A leucine at the start of a short helix offers its oily side chain to any protein that docks at this site, with an arginine right beside it. The target is a YbgC/YbaW family acyl-CoA thioester hydrolase, and its partner here is a 75-residue minibinder. Every structure and binding effect described below is a computed prediction, and nothing has been measured.

The target sequence: MSVYYHKFEVRWNDLDANRHLANSSYVQYCAQTRMAFMTKHKMGLRELNRWGIGPVILHEKYSFFKEIYMGQEVFVSLEIDGFAEDGSIYQFLHKFYLPDGTHCATAEAFGVWIDMMLRKSTTPPDDIVEVMNQFKTADTKIFTREDIKALPFRAENIDPKVFEEKKWTKINLRP

The starting binder: RFYFFEELLRLVDQYFKDMDEFLDWIDDLAEENGIDPDDVDGIFVFRNDGYVYFYLFDEDGEASEIVIPESALER

Here is the predicted structure of the unmutated complex.
């Protein structure tokens, strides 16, 4: 009841050069799992468009335990790990499982809702909060302003002259 | 501009007037690929190696994949 699962089959274009699931593919699988969950619960793109909001992930954390190979089936879970009472801030927890129950990775995805017209964070409609409450558990955290302040990083712009004065390397793309 | 991490919103801003134009285009894309547009309730997109991957979700959360070259979005 409190855990949603989305199934993937690992394909060639999901792999890194070492023939294991690429780190970027873990991000994509989690994002697809979130969209599948939201769509199933009437929070798909058409509903989000009608409400004028969209989800934005601000922080992600990945822990890797076992590598995943081409041709494997992978189940990606979704749990509501925490949210603010008004739903404005949320955290999903994702776990990657092989069909035999092997736990390969865990991901935390912390995000907000953005008003698409104003491009500012916003409070979602009650429909979204109802789904979050439906899927919460005794372990689900209720976030406050203090939890937002605990995020590890804030943007700090750098003087662009650093790029003129320092040496840097680049990728040289062959024609 | 705001930093959106969702590739869909960036793609819409780049190739379409607004979300409504994009959704109309998605209806056509779905039909061309044998998918009833009325069955498309969610969309996830990403770009890789000159291709755009569309995942069209039905109301049960099950996805169909459509892959096109990014050049097909140029207007």
């Amino acid at each position: 009841m409190s855990v949603y699962y989305h199934k993937f089959e690992v394909r060639w274009n999901d792999l890194d050069a070492n023939r294991h699931l690429a780190n970027s593919s873990y991000v994509q699988y989690c994002a697809q799992t979130r969209m599948a969950f939201m769509t199933k619960h009437k929070m798909g793109l058409r509903e989000l468009n009608r409400w004028g909001i969209g989800p934005v992930i601000l922080h992600e954390k990945y822990s890797f335990f076992k590598e995943i190979y081409m041709g494997q089936e992978v189940f990606v879970s979704l749990e509501i790990d925490g949210f603010a009472e008004d739903g404005s801030i949320y955290q999903f927890l994702h776990k990657f499982y092989l069909p035999d129950g092997t736990h390969c990775a865990t991901a935390e995805a912390f995000g907000v809702w953005i008003d698409m017209m104003l491009r500012k964070s916003t409070t979602p409609p009650d429909d979204i909060v109802e789904v979050m409450n439906q899927f919460k558990t005794a372990d689900t955290k209720i976030f406050t302003r203090e939890d937002i302040k605990a995020l590890p990083f804030r943007a700090e712009n750098i003087d662009p002259k650093v790029f003129e004065e320092k040496k840097w390397t680049k990728i040289n793309l062959r024609p | 501009r705001f930093y959106f991490f969702e590739e869909l919103l960036r793609l819409v801003d780049q190739y379409f007037k607004d979300m409504d134009e994009f959704l109309d285009w998605i209806d056509d894309l779905a039909e061309e690929n044998g998918i009833d547009p009325d069955d498309v309730d969610g969309i996830f997109v990403f770009r890789n190696d000159g291709y755009v991957y569309f995942y069209l979700f039905d109301e049960d959360g099950e996805a169909s994949e459509i892959v096109i070259p990014e050049s097909a979005l140029e207007r």

That leucine is the target's Leu45. In the starting design, binder Leu8 and Ile43 rest against it, and binder Asp41 makes a backbone-to-backbone hydrogen bond with it. The binder's strands lay Phe44, Phe46, Tyr55 and Phe57 along a target helix, from Gln28 to Thr39. Salt bridges join binder Asp13, Asp27 and Glu65 to target Arg119, Arg46 and Arg11, respectively. Each trial modifies the current lead, the best design so far, and is compared with it.

Trial 1 combines Leu8Met, Gly42Leu and Phe57Trp, and it ranks lower. In the current lead, Gly42 on the first strand only grazes target Met35, Thr39 and Leu45, while Phe57 on the second covers Gln32, Met35, Ala36 and Thr39. Enlarging both may crowd the target helix, but the variant has no reliable docked structure to confirm this.

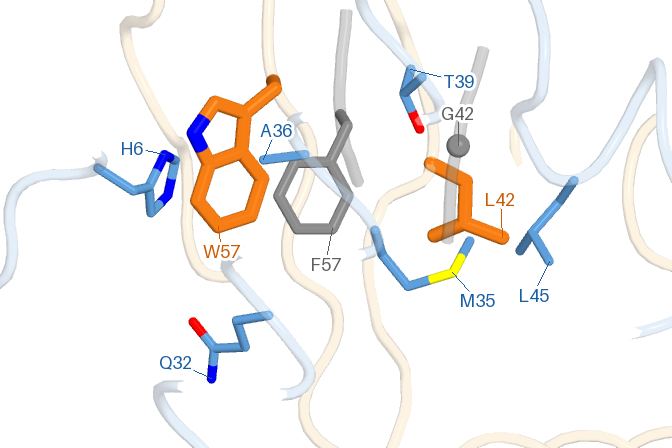
Phe57Trp and Gly42Leu near target Gln32, Met35, Ala36 and Thr39, with old side chains in gray, new ones in orange and target residues in blue. Here and below, any dashes link polar atoms that lie close in one sampled model; the text counts only contacts that most of the models share.

Trial 2 makes Leu8Met, Gly42Leu and Ile43Lys, and is predicted to bind far worse. The first strand's Ile43 normally gives target Leu45 a hydrophobic partner, and lysine would bring a charge into that contact. This plausibly explains the steeper fall than in trial 1, though the binder's placement is again uncertain.

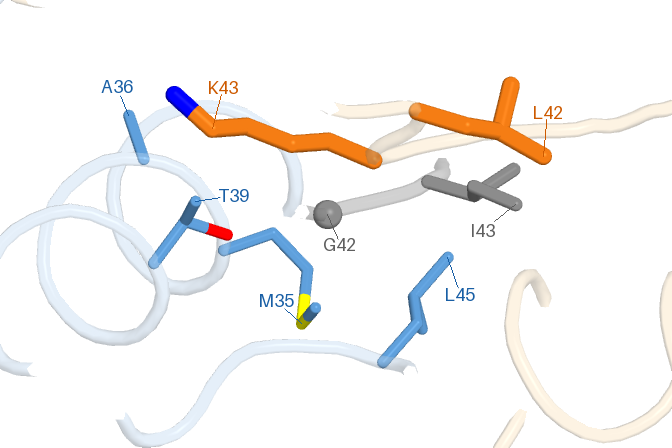
Ile43Lys and Gly42Leu beside target Met35, Ala36, Thr39 and Leu45.

With Leu8Val and Gly61Lys, trial 3 ranks lower. A shorter valine on the first helix may struggle to reach target Leu45. Binder Gly61, on the third strand, skims target Tyr4, His6, Ala36 and Lys40, so a lysine there could meet a like charge. Without a dependable complex, both ideas remain guesses.

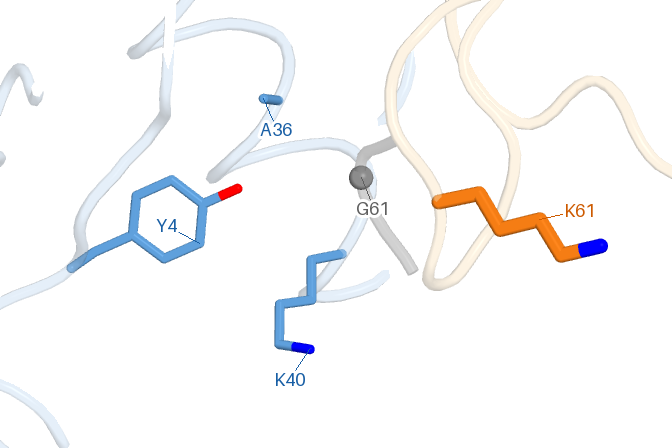
Gly61Lys, laid onto the earlier design's pose, near target Tyr4, Ala36 and Lys40.

Trial 4 introduces Asp20Tyr, Gly42Tyr and Glu59Trp, and ranks far lower. The original residues make only glancing contact with the target: Asp20 with Asn49, Gly42 with the patch around Thr39, and Glu59 with Thr39 and Lys40. The variant does not dock convincingly, which suggests that light contact need not mean room for a ring.

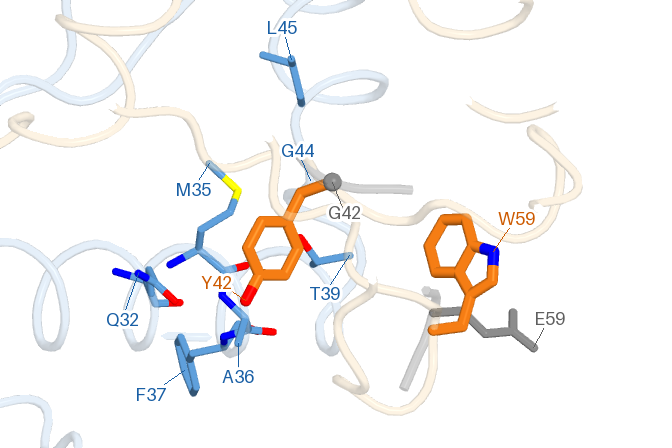
Gly42Tyr and Glu59Trp, overlaid on the earlier pose, with target Met35, Ala36, Thr39 and Leu45.

Leu8Phe, Asp41Ala and Ile43Val make up trial 5, which is predicted to bind worse. These binder positions all meet target Leu45. Alanine can in principle keep the backbone bond at 41, so reshaping the side chains around the leucine may be the trouble, but no trustworthy structure emerges to separate the effects.

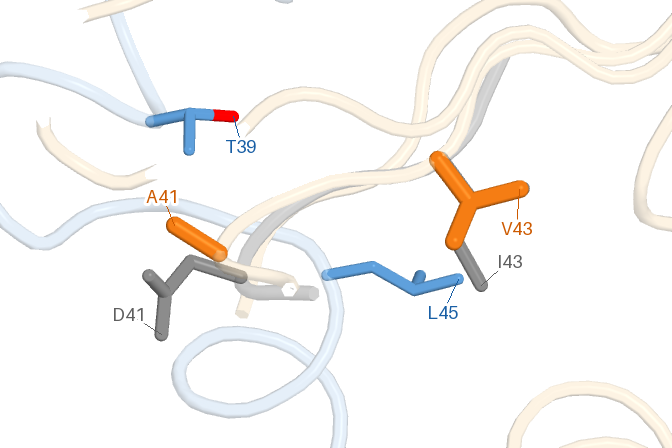
Asp41Ala and Ile43Val, placed on the earlier pose, next to target Thr39 and Leu45.

Trial 6 pairs Phe44Asn with Gly61Glu and ranks lower. From the first strand, binder Phe44 spreads across target Gln28, Ala31, Gln32 and Met35, a surface that a small, polar asparagine is unlikely to cover. The new contacts cannot be assigned with confidence, and the added glutamate may share the blame.

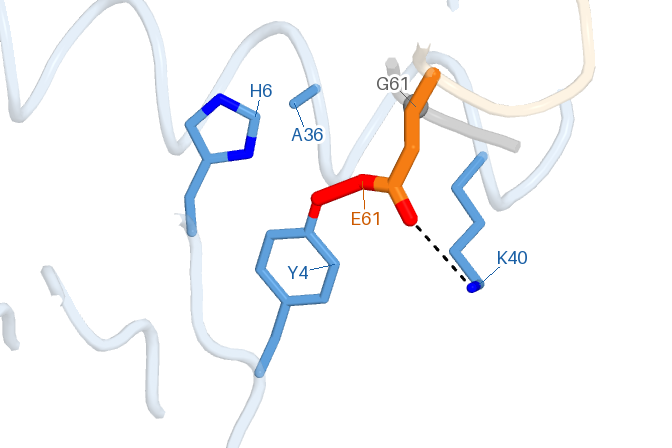
Gly61Glu among target Tyr4, His6, Ala36 and Lys40.

In trial 7, Phe22Ser and Tyr53Arg give a design that ranks far lower. Binder Tyr53, on the second strand, hydrogen-bonds to target Asn13, and arginine differs in both reach and charge. Phe22 in the second helix has no lasting contact with the target, but may support the binder's own fold. The variant finds no clear docking position.

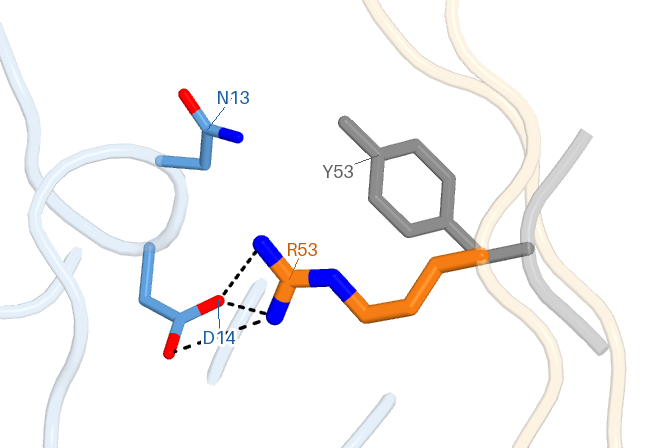
Tyr53Arg near target Asn13 and Asp14.

Trial 8 makes the single change Asp58Thr and is predicted to bind worse. This second-strand aspartate merely brushes target Thr39, and the threonine variant cannot be placed reliably. The contacts do not explain the loss.

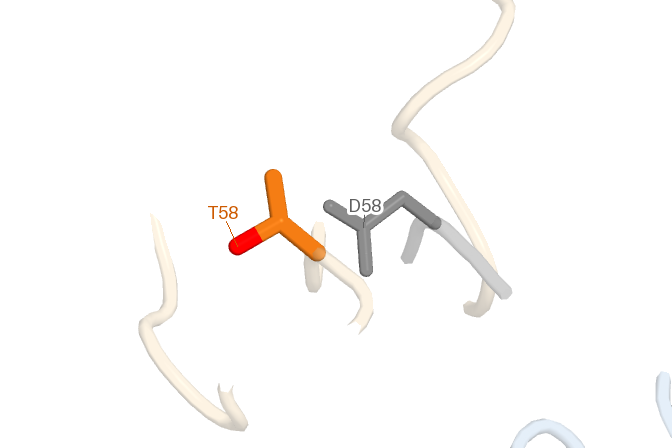
Asp58Thr, with no target residue close enough to draw.

Trial 9 makes the single change Arg1Ser and is predicted to bind far better. Neither arginine nor serine keeps up any contact with the target from this spot at the binder's N-terminus, so the interface offers no direct explanation. An indirect effect of removing a long, positive side chain is possible. The Ser1 design becomes the current lead.

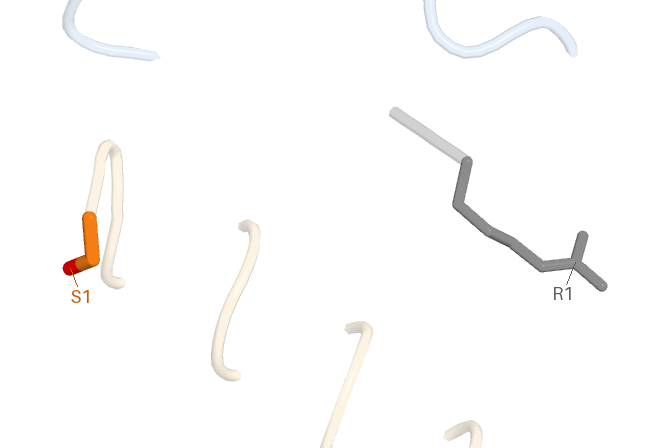
Arg1Ser, with the old binder laid onto the new pose and no target residue near enough to show.

Ile43Met and Phe44Gln follow in trial 10, which ranks far lower. Binder Met43 still reaches target Leu45, but Gln44 holds only Ala31 and Gln32, giving up Gln28 and Met35. Elsewhere, binder Leu8 loses target Leu45, and binder Met19 loses target Asn49. Changes on the strand thus seem able to loosen the helices' hold as well.

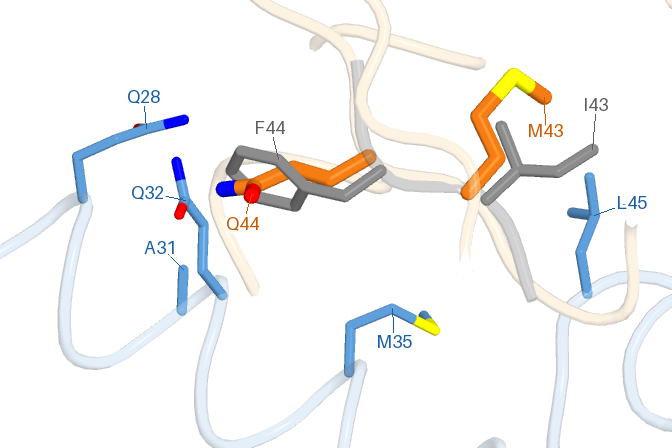
Phe44Gln and Ile43Met against target Gln28, Ala31, Gln32, Met35 and Leu45.

Trial 11 brings together Met19Phe, Tyr53Arg and Glu59Val, and is predicted to bind far worse. A rigid ring may fit poorly where the second helix's flexible Met19 meets target Asn49. The tyrosine that bonds to target Asn13 is also gone again, as is a loop acid near target Lys40. No credible complex shows which matters most.

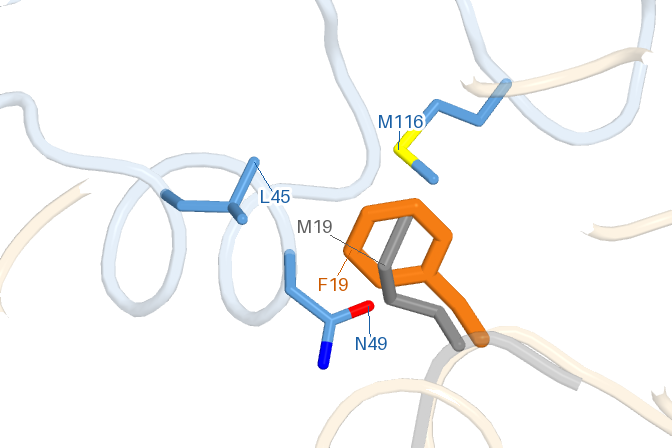
Met19Phe beside target Leu45, Asn49 and Met116.

With Met19Val and Phe46His, trial 12 ranks far lower. Valine is shorter than methionine and less comfortable in a helix, so it may fall short of target Asn49. Histidine puts a more polar ring where binder Phe46 leans on target Gln28. Either could hurt, and the variant's docking is unresolved.

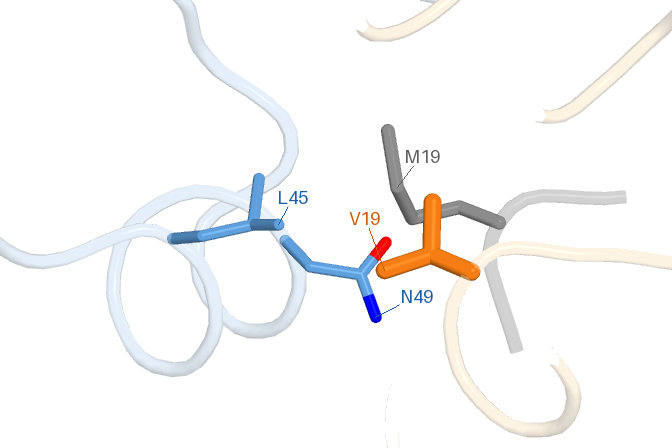
Met19Val near target Leu45 and Asn49.

Trial 13 combines Asp41Lys with Ile43Val and ranks higher. In the current lead, Asp41 now only skirts target Thr39 and the stretch from Gly44 to Glu47, and lysine does the same. Valine preserves isoleucine's contact with target Leu45. A positive charge may suit the neighborhood of target Glu47, though no salt bridge appears and neither change is tested alone. Both are carried forward, even though Ile43Val was part of a losing set in trial 5.

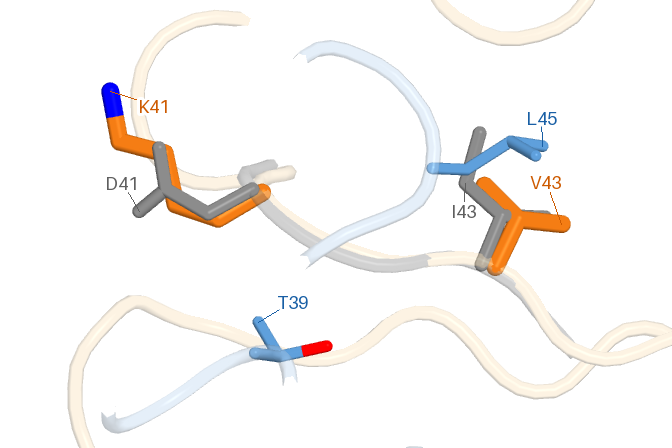
Asp41Lys and Ile43Val alongside target Thr39 and Leu45.

Gly42Pro is the only change in trial 14, and the design is predicted to bind far worse. The glycine lies lightly against target Thr39, Gly44 and Leu45, whereas the proline variant has no well-defined placement. Proline adds bulk and removes a backbone hydrogen-bond donor from the strand. Since the leucine and tyrosine variants also lose, a shortage of space is a reasonable common explanation.

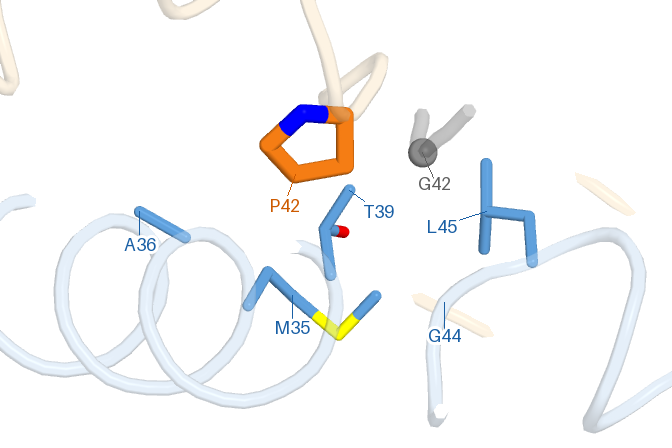
Gly42Pro with target Met35, Ala36, Thr39, Gly44 and Leu45.

Trial 15, with Phe5Leu and Glu65Pro, ranks far lower. In the current lead, Phe5 on the first helix nestles against target Ile53, Gly54, Pro55 and Met116, a nonpolar patch that leucine may fill less well. Proline cannot replace Glu65's salt bridge to target Arg11 and may distort the third strand. The modelled complex is too uncertain to distinguish these costs.

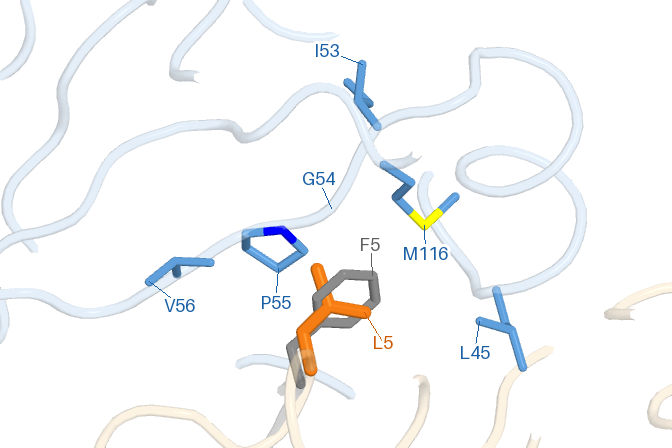
Phe5Leu among target Ile53, Gly54, Pro55 and Met116.

Trial 16 tests Phe44Thr, which is predicted to bind worse. The ring's contacts with target Gln28, Ala31 and Gln32 give way to a threonine contact with Met35. Binder Phe4, Phe5 and Lys41 pick up target Pro55, Leu48 and Thr39, respectively, without making up the difference. Together with the asparagine and glutamine variants, this suggests that position 44 needs a broad, nonpolar face.

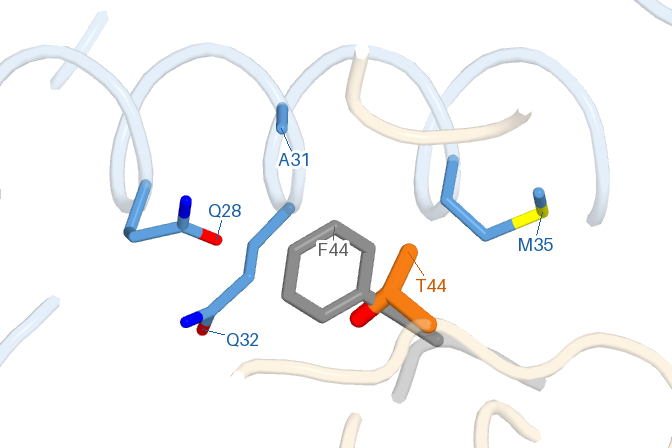
Phe44Thr facing target Gln28, Ala31, Gln32 and Met35.

In trial 17, Glu21Asp, Phe46Leu and Asn48Lys yield a design that ranks higher. Binder Asn48 has no persistent partner on the target, but the longer lysine reaches from the first strand to hydrogen-bond with the backbone of target Asn13. Binder Leu46 keeps the contact with target Gln28, position 21 stays off the interface, and binder Phe57 lets go of target Gln32. The new bond is a plausible source of the gain, though it is not isolated. All three changes join the current lead.

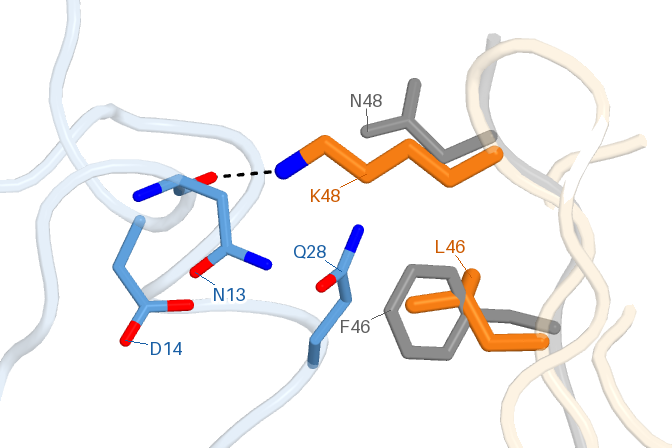
Phe46Leu and Asn48Lys near target Asn13, Asp14 and Gln28.

Lys41Asn and Val43Asn come together in trial 18, which ranks lower. At binder position 41, the backbone hydrogen bond to target Leu45, present in the current lead, fades to a passing touch. Asn43 still meets Leu45, but an amide is probably a poorer partner for it than valine. Binder Phe2 gains contact with target Leu58, while binder Leu9 loses target Arg119. Neither change is kept.

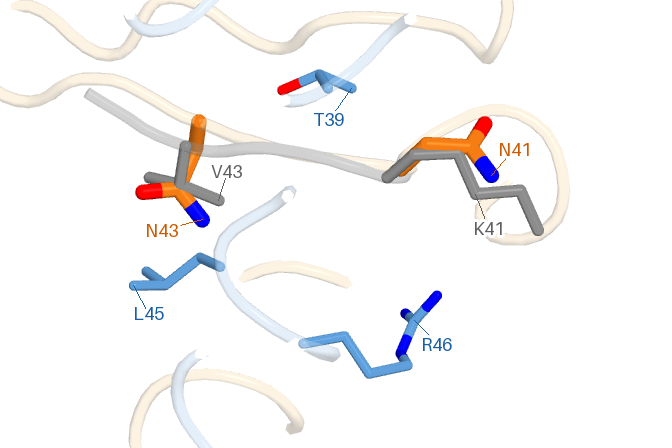
Lys41Asn and Val43Asn beside target Thr39, Leu45 and Arg46.

The best design overall comes from trial 17. It carries Arg1Ser, Glu21Asp, Asp41Lys, Ile43Val, Phe46Leu and Asn48Lys, has a confidently modelled interface, and is predicted to bind far better than the start.

Its sequence: SFYFFEELLRLVDQYFKDMDDFLDWIDDLAEENGIDPDDVKGVFVLRKDGYVYFYLFDEDGEASEIVIPESALER

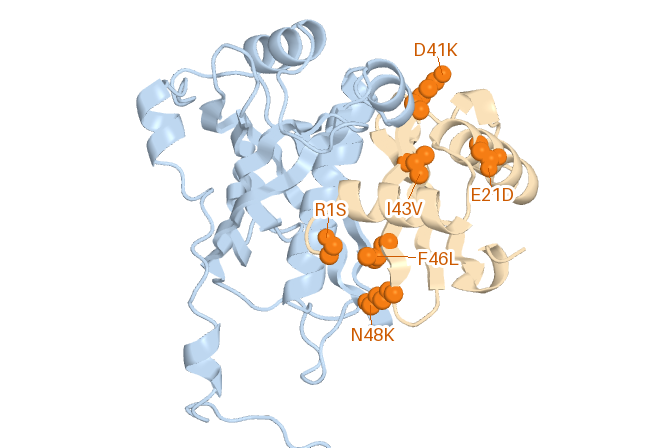
The whole final complex, with the target in pale blue, the binder in pale orange and side chains that differ from the start as orange spheres.

The predictions favor a binder that surrounds target Leu45 with nonpolar side chains, here Leu8, Met19, Leu23 and Val43, and bonds to its backbone from position 41. Along the target helix from Gln28 to Thr39, they favor phenylalanine at binder position 44, supported by a hydrophobic residue at 46 and the rings of Phe4, Tyr55 and Phe57. Binder Phe5 covers the patch around target Pro55 and Met116.

Around this core, the favored design sets acidic Asp13, Asp27 and Glu65 against the target's arginines, offers Asp20 to target Asn49, and hydrogen-bonds to target Asn13 through Lys48 and Tyr53. Many of these residues are changed only in groups or not at all, so their individual worth is uncertain. Serine is strongly preferred to arginine at binder position 1, and aspartate is preferred to threonine at 58, for reasons the contacts leave open.

The predictions argue against replacing binder Gly42, putting polar side chains at 43 or 44, placing proline in the strands, and loading lightly touching positions with bulky rings.